Biochemist: We have two sequences to work from. The target is a TlpA family protein disulfide reductase from Pseudomonadota, possibly only one domain of it: MNLNSRKCLLILLLTLAVPNASALSKLAIGDIPPNYLGEDSEGLDVNLTDHKGKIVIISFWASWCAPCLKELPMLEDIQARLGKEKINVIAVNFKESRKQYRHIKRKLSALALTLTHDKRGLLGSKFGVEGIPHLFIVGRKGTLIYQSVGYGDSSRKKIVTILNQELSS
The starting binder is a nanobody of 118 residues, numbered straight along the chain rather than by an antibody scheme: QVQLQESGGGLVQAGGSLRLSCAASGTTLSINPNGWYRQAPGKEREFVATIFRDGSTNYADSVKGRFTISRDNAKNTVYLQMNSLKPEDTAVYYCAVGPVLLDEDGYWGQGTQVTVSS
Where on the target does it sit?

Structural biologist: On a surface built mostly from helices. The target offers greasy side chains there (Ile78, Leu82, Val160, Leu163), basic ones (Arg81, Lys86, Arg156, Lys157) and the polar Asn164 and Ser168. The binder reaches them mainly through CDR2 and CDR3. Keep in mind that the poses and the effects on binding all come from structure prediction: they are reasonable guesses, not measurements.

Biochemist: Let's begin in CDR2 with p.Arg53Thr + p.Asn58Ile. The binder's Arg53 hydrogen-bonds to the backbone of the target's Ser168. Its Asn58 hydrogen-bonds to the backbone of the target's Ala80 and Arg81 and packs against Leu82. Is this double mutant a stronger binder?

Structural biologist: No, it's predicted to be a much weaker one, so the starting design remains the working design. The model gives no pose reliable enough to read new contacts from. A likely factor is that isoleucine, being nonpolar, can't replace Asn58's side-chain hydrogen bonds, but the two mutations aren't separated here.

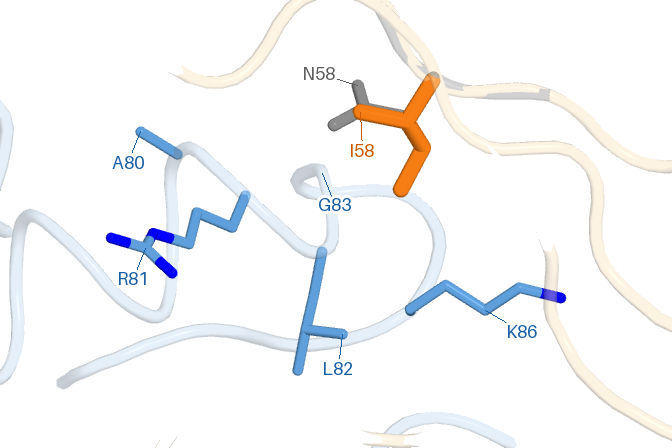
p.Asn58Ile laid onto the earlier design's pose, with the old side chain in gray, the new one in orange and the target's Ala80, Arg81, Leu82, Gly83 and Lys86 in blue. Throughout, dashed lines are the polar contacts of just the one model drawn; the text follows the consensus of the predictions, so the two can differ.

Biochemist: Now two acidic residues of the binder, p.Asp54Phe + p.Asp103Phe. Asp54, in CDR2, forms a salt bridge with the target's Lys86. Asp103, in CDR3, forms one with Arg156 and also packs on Val160. Worth it?

Structural biologist: Probably not; binding is predicted to fall sharply, and the working design is unchanged. Again there is no dependable pose. Phenylalanine is neutral, so both salt bridges to the basic target residues would go, which probably hurts. How the loss divides between the two positions is unknown.

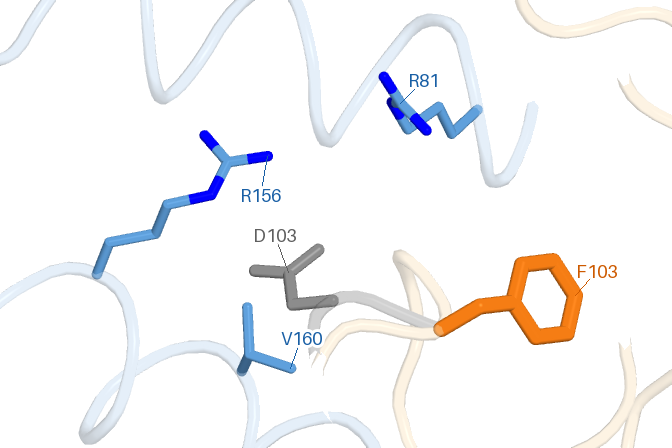
p.Asp103Phe beside the target's Arg81, Arg156 and Val160.

Biochemist: Next, a single mutation in CDR3, p.Val100Pro. Val100 packs on the target's Leu82 and Leu167, and its backbone hydrogen-bonds to Asn164. Any binding benefit?

Structural biologist: Yes, a large predicted benefit, and p.Val100Pro is carried into the working design. Pro100 packs on the target's Asn164 and Leu167, while the backbone hydrogen bond and the Leu82 contact are gone. On contacts alone that looks like a loss, so they don't explain the gain.

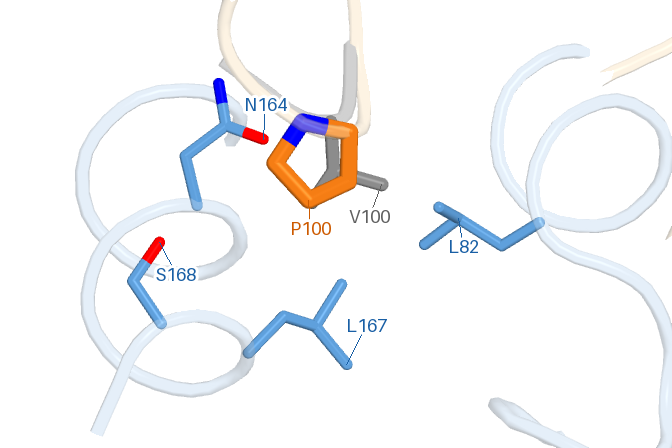
p.Val100Pro with the target's Leu82, Asn164, Leu167 and Ser168.

Biochemist: Back to CDR2, with p.Asn58Leu on its own. Asn58 still has its hydrogen bonds to the backbone of the target's Ala80 and Arg81, and its packing on Leu82. Does this give better affinity than the working design has?

Structural biologist: No, much poorer affinity is predicted, and the mutation is dropped. The new pose is too uncertain to describe. Since nothing else changes, this one can be pinned on position 58. Leucine is similar in size to asparagine but nonpolar, so the lost hydrogen bonds are the likely reason.

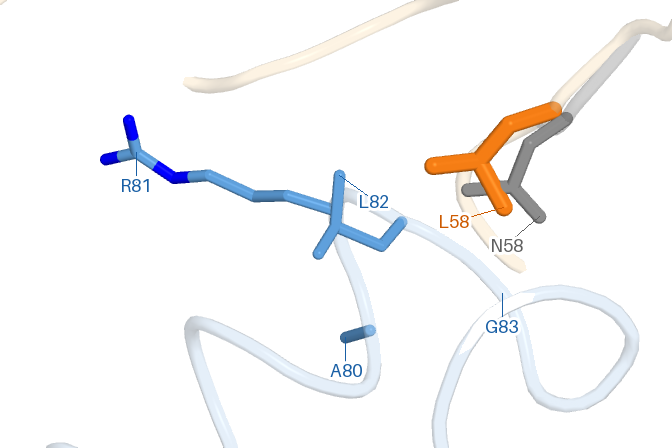
p.Asn58Leu laid onto the earlier design's pose, near the target's Ala80, Arg81, Leu82 and Gly83.

Biochemist: Then p.Asn58Gly + p.Pro99Met. Asn58 has the contacts we just went through, and Pro99, in CDR3, packs on the target's Asn164. Is that mutant a stronger binder?

Structural biologist: No, a far weaker one by prediction, so the working design stands. No trustworthy contacts come out of the model. Glycine has no side chain with which to make Asn58's hydrogen bonds, which probably matters; what methionine does at 99 can't be told from this pair.

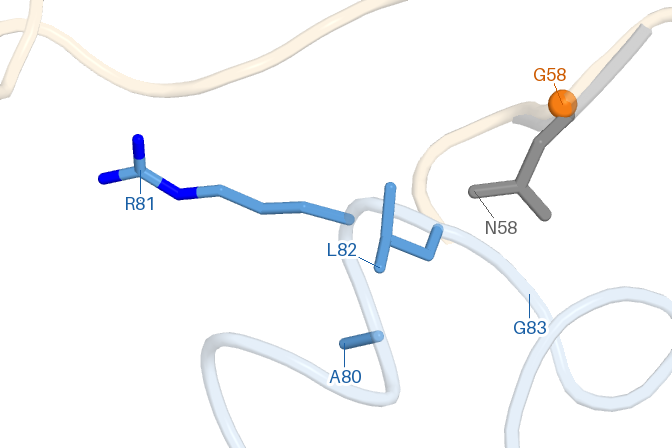
p.Asn58Gly laid onto the earlier design's pose, near the target's Ala80, Arg81, Leu82 and Gly83.

Biochemist: How about p.Pro33Asp + p.Pro100Gly? Pro33 is in CDR1 and has no lasting contact with the target. Pro100 is the CDR3 residue packing on the target's Asn164 and Leu167. Worth trying?

Structural biologist: Probably, yes. A clear gain in binding is predicted, and both mutations join the working design. Asp33 still makes no steady contact, and Gly100 only grazes the target's Leu82 and Asn164, so contacts don't account for the gain. Perhaps the added negative charge suits a site rich in arginine and lysine, but the pair isn't split.

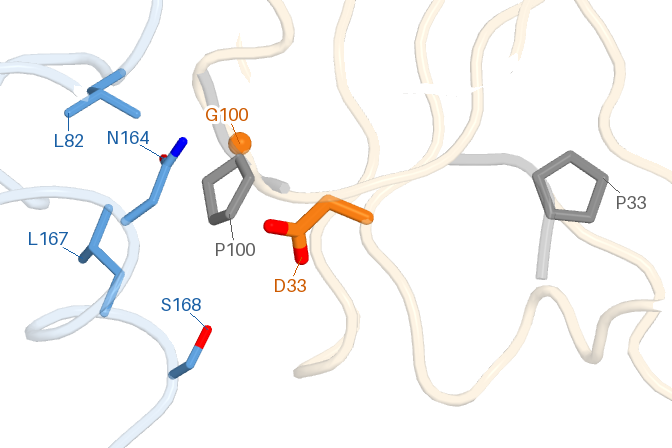
p.Pro33Asp + p.Pro100Gly, with the target's Leu82, Asn164, Leu167 and Ser168.

Biochemist: Next is p.Ile31Asp + p.Glu104Asp, one in CDR1 and one in CDR3. Neither Ile31 nor Glu104 holds a steady contact with the target in the working design. Any benefit?

Structural biologist: None. It's a predicted liability, and neither mutation is kept. Both new aspartates also lack steady contacts. The backbone of the binder's Pro99 even gains a hydrogen bond to the target's Asn164, so the contacts leave the drop unexplained. Glu104Asp keeps its charge but shortens the side chain; whether that is the cause can't be told here.

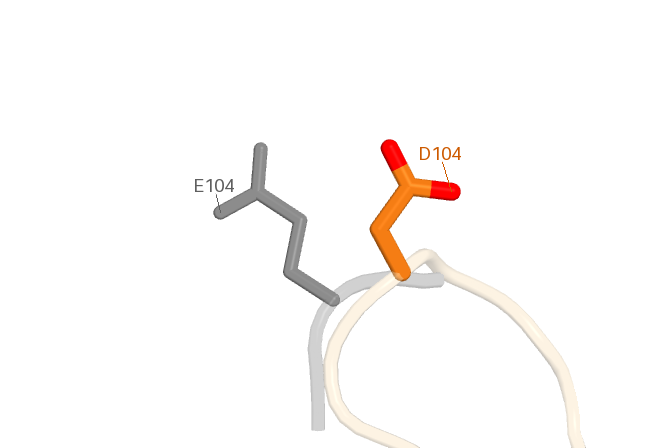
p.Glu104Asp, with no target residue close enough to be drawn.

Biochemist: In CDR2 again, p.Phe52Gly + p.Asn58Asp. Phe52 packs on the target's Leu82 and Lys86. Asn58 bonds to the backbone of Ala80 and Arg81 and packs on Leu82. Does the pair improve affinity over the working design?

Structural biologist: No, the predicted affinity is much poorer, and the working design stays put. There's no firm pose to inspect. Glycine removes the whole aromatic side chain of Phe52, so losing that packing is a plausible cause. Asp58 is close to asparagine in size but charged, and its share is unclear.

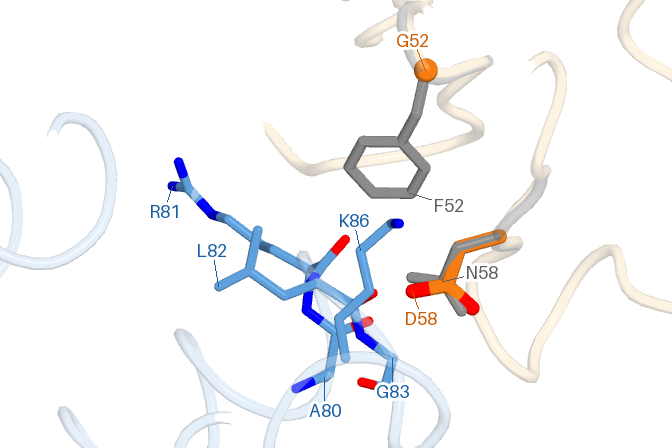
p.Phe52Gly + p.Asn58Asp laid onto the earlier design's pose, with the target's Ala80, Arg81, Leu82, Gly83 and Lys86.

Biochemist: And p.Pro99Arg alone? Pro99 packs on the target's Asn164. Is this mutant a stronger binder?

Structural biologist: No, it's predicted to be a weaker binder, though not drastically so, and proline stays. Arg99 has a backbone hydrogen bond to the target's Asn164 in place of the packing. Elsewhere, the binder's Asn58 loses its packing on Leu82, and Leu101 loses its packing on Leu163. A long, positively charged side chain probably fits poorly beside a surface that is already basic.

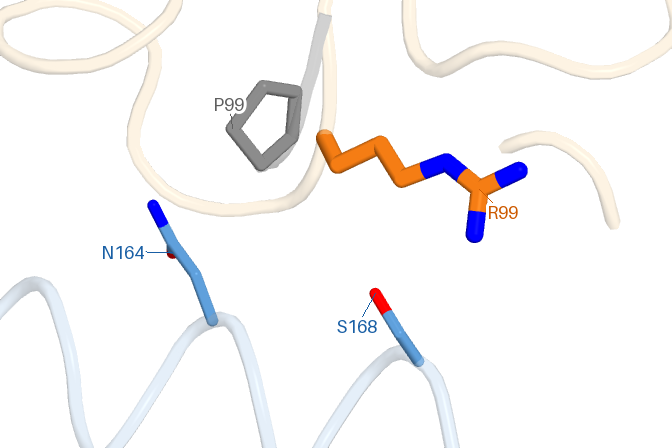
p.Pro99Arg near the target's Asn164 and Ser168.

Biochemist: Now CDR1, p.Asn32Tyr. Asn32 has no steady contact with the target. Worth it?

Structural biologist: Probably not; a steep fall in binding is predicted, and the mutation is left out. Tyr32 makes no steady contact either, so the interface doesn't show why. Tyrosine is much bulkier, and it may disturb the binder itself, but that is a guess.

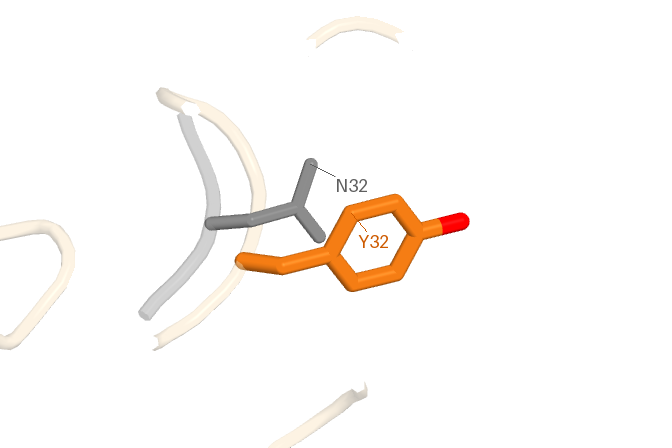
p.Asn32Tyr, with no target residue close enough to be drawn.

Biochemist: Here Ile31Asp returns with a different partner: p.Ile31Asp + p.Leu102Phe. Ile31 has no steady contact, and Leu102, in CDR3, just brushes the target's Arg81. Any binding benefit?

Structural biologist: Yes, a clear predicted benefit, and both mutations are carried forward. Neither Asp31 nor Phe102 holds a steady contact with the target, so the contacts don't say why. Another negative charge facing a basic site may help, but Phe102 could equally be responsible.

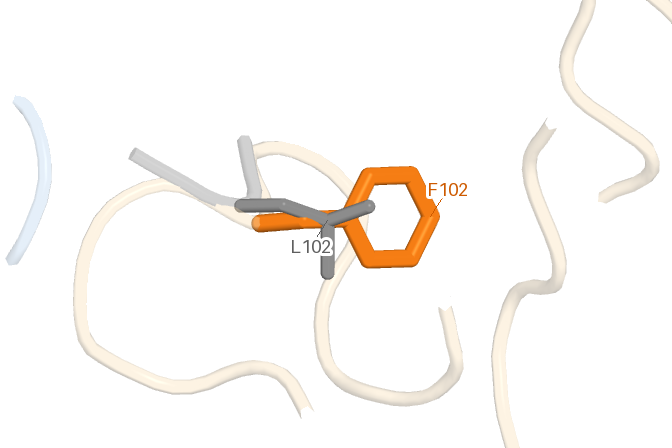
p.Leu102Phe, with no target residue close enough to be drawn.

Biochemist: Then p.Arg53Ile + p.Gly100Tyr. In the current working design, Arg53 only skims the target's Ser168, and Gly100 lightly meets Leu82 and Asn164. Does this mutant have better affinity?

Structural biologist: No, much poorer affinity is predicted, so the working design is unchanged. The model doesn't commit to a pose. Tyrosine is far larger than the glycine it replaces, and crowding at 100 is a reasonable suspicion, though Arg53Ile may contribute.

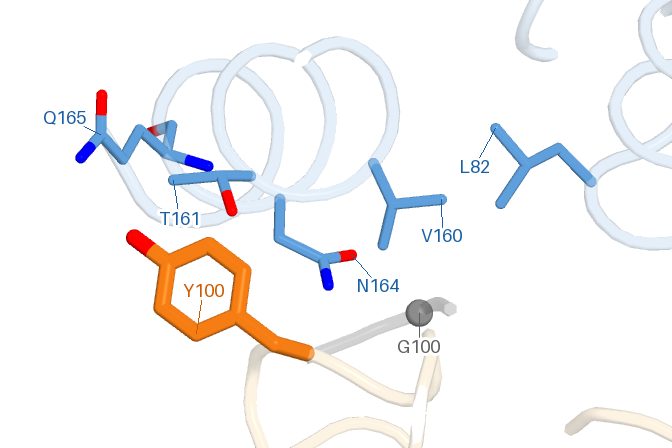
p.Gly100Tyr laid onto the earlier design's pose, with the target's Leu82, Val160, Thr161, Asn164 and Gln165.

Biochemist: What about p.Thr50Phe, at the start of CDR2? Thr50 has a slight contact with the target's Arg81. Is that mutant a stronger binder?

Structural biologist: No, it's a much weaker binder by prediction, and threonine stays. Yet Phe50 packs on Arg81, more contact than Thr50 had. That local gain evidently doesn't carry the design; the larger aromatic ring may strain its surroundings, but the contacts don't show it.

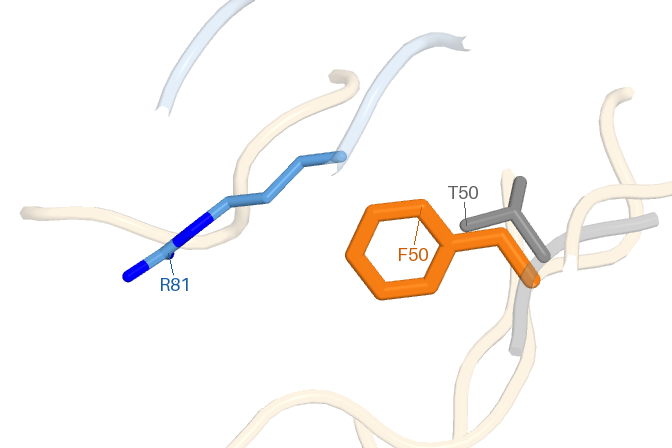
p.Thr50Phe beside the target's Arg81.

Biochemist: Next, p.Asn58Phe + p.Asp103Gln. Asn58 hydrogen-bonds to the backbone of the target's Ala80 and Arg81. Asp103 now has salt bridges with both Arg81 and Arg156, and packs on Val160. Worth a try?

Structural biologist: Probably not; binding is predicted to drop heavily, and both mutations are discarded. No reliable contacts can be listed. Phenylalanine can't hydrogen-bond through its side chain, and glutamine is polar but uncharged, so it can't keep the salt bridges. Either loss could be to blame.

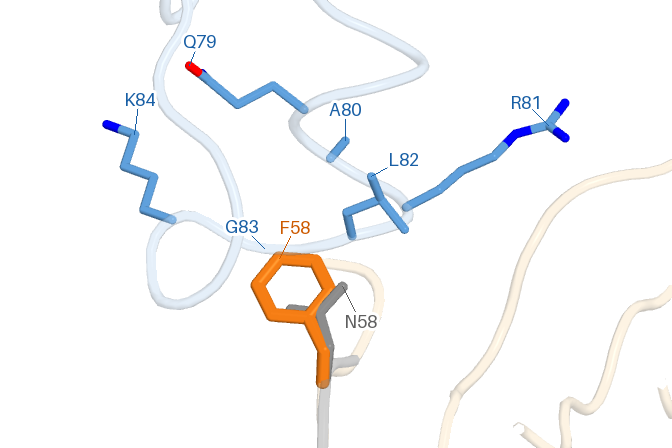
p.Asn58Phe laid onto the earlier design's pose, with the target's Gln79, Ala80, Arg81, Leu82, Gly83 and Lys84.

Biochemist: And p.Thr50Pro + p.Asn58Gly? Thr50 lightly touches the target's Arg81, and Asn58 holds the backbone of Ala80 and Arg81. Any benefit?

Structural biologist: None. It's a serious predicted liability, and the working design keeps both original residues. The pose is too unsure to interpret. Losing Asn58's side chain probably costs binding, as before; the effect of proline at 50 can't be separated.

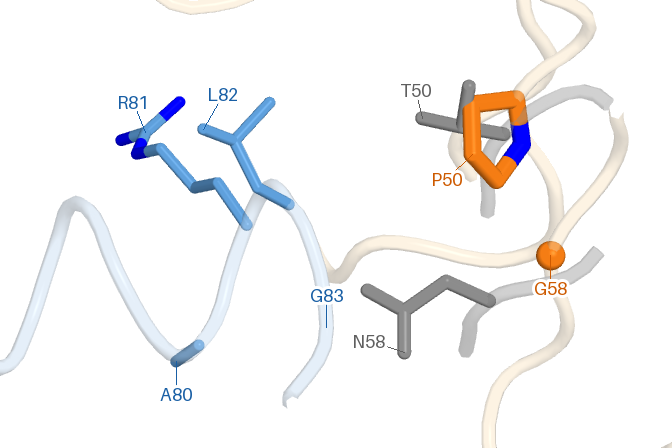
p.Thr50Pro + p.Asn58Gly, with the target's Ala80, Arg81, Leu82 and Gly83.

Biochemist: So which design comes out best?

Structural biologist: The one carrying p.Ile31Asp + p.Pro33Asp + p.Val100Gly + p.Leu102Phe relative to the start. It is predicted to bind far better than the starting design, with a confidently modelled interface: QVQLQESGGGLVQAGGSLRLSCAASGTTLSDNDNGWYRQAPGKEREFVATIFRDGSTNYADSVKGRFTISRDNAKNTVYLQMNSLKPEDTAVYYCAVGPGLFDEDGYWGQGTQVTVSS

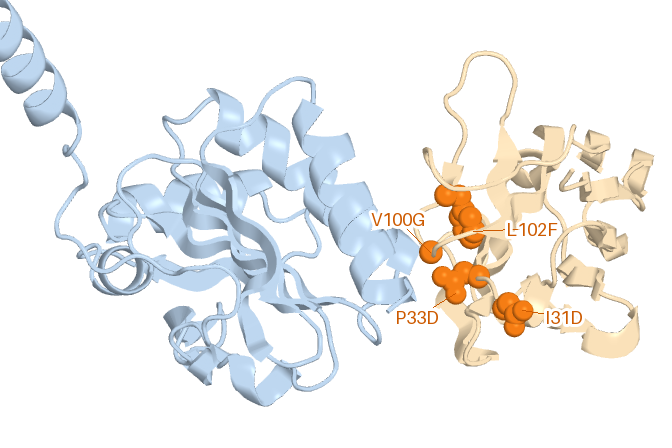
The whole final complex, target in pale blue and binder in pale orange, with the side chains that differ from the start shown as orange spheres.

Biochemist: What does this target want from a binder, then?

Structural biologist: The predictions favor a few things. At 58, keep asparagine, whose side chain hydrogen-bonds to the backbone of the target's Ala80 and Arg81. Leucine alone is predicted to be very damaging, and isoleucine, glycine, aspartate and phenylalanine all fail in pairs.

Keep acids facing the basic patch: Asp54 to Lys86, Asp103 to Arg81 and Arg156, and, in the final model, Glu104 to Lys157. Neutral replacements at 54 and 103 do badly, though only in combinations.

Keep nonpolar side chains where the surface is greasy. Phe52 covers Leu82 and the length of Lys86, and Leu101 packs among Arg81, Leu82, Val160 and Leu163, though Leu101 is never tested. At 99, a compact proline against Asn164 is favored over arginine.

At 100, small seems best: proline beats valine, glycine does well alongside Pro33Asp, and tyrosine does poorly alongside Arg53Ile.

Biochemist: And what should be avoided?

Structural biologist: Bulky aromatics at 32 and 50, both predicted to be harmful on their own, and added positive charge at 99. The aspartates at 31 and 33 look promising, but neither is tested alone. Contact counting also has limits: Thr50Phe gains packing and is still predicted to lose badly, while Val100Pro gives up a hydrogen bond and is predicted to gain.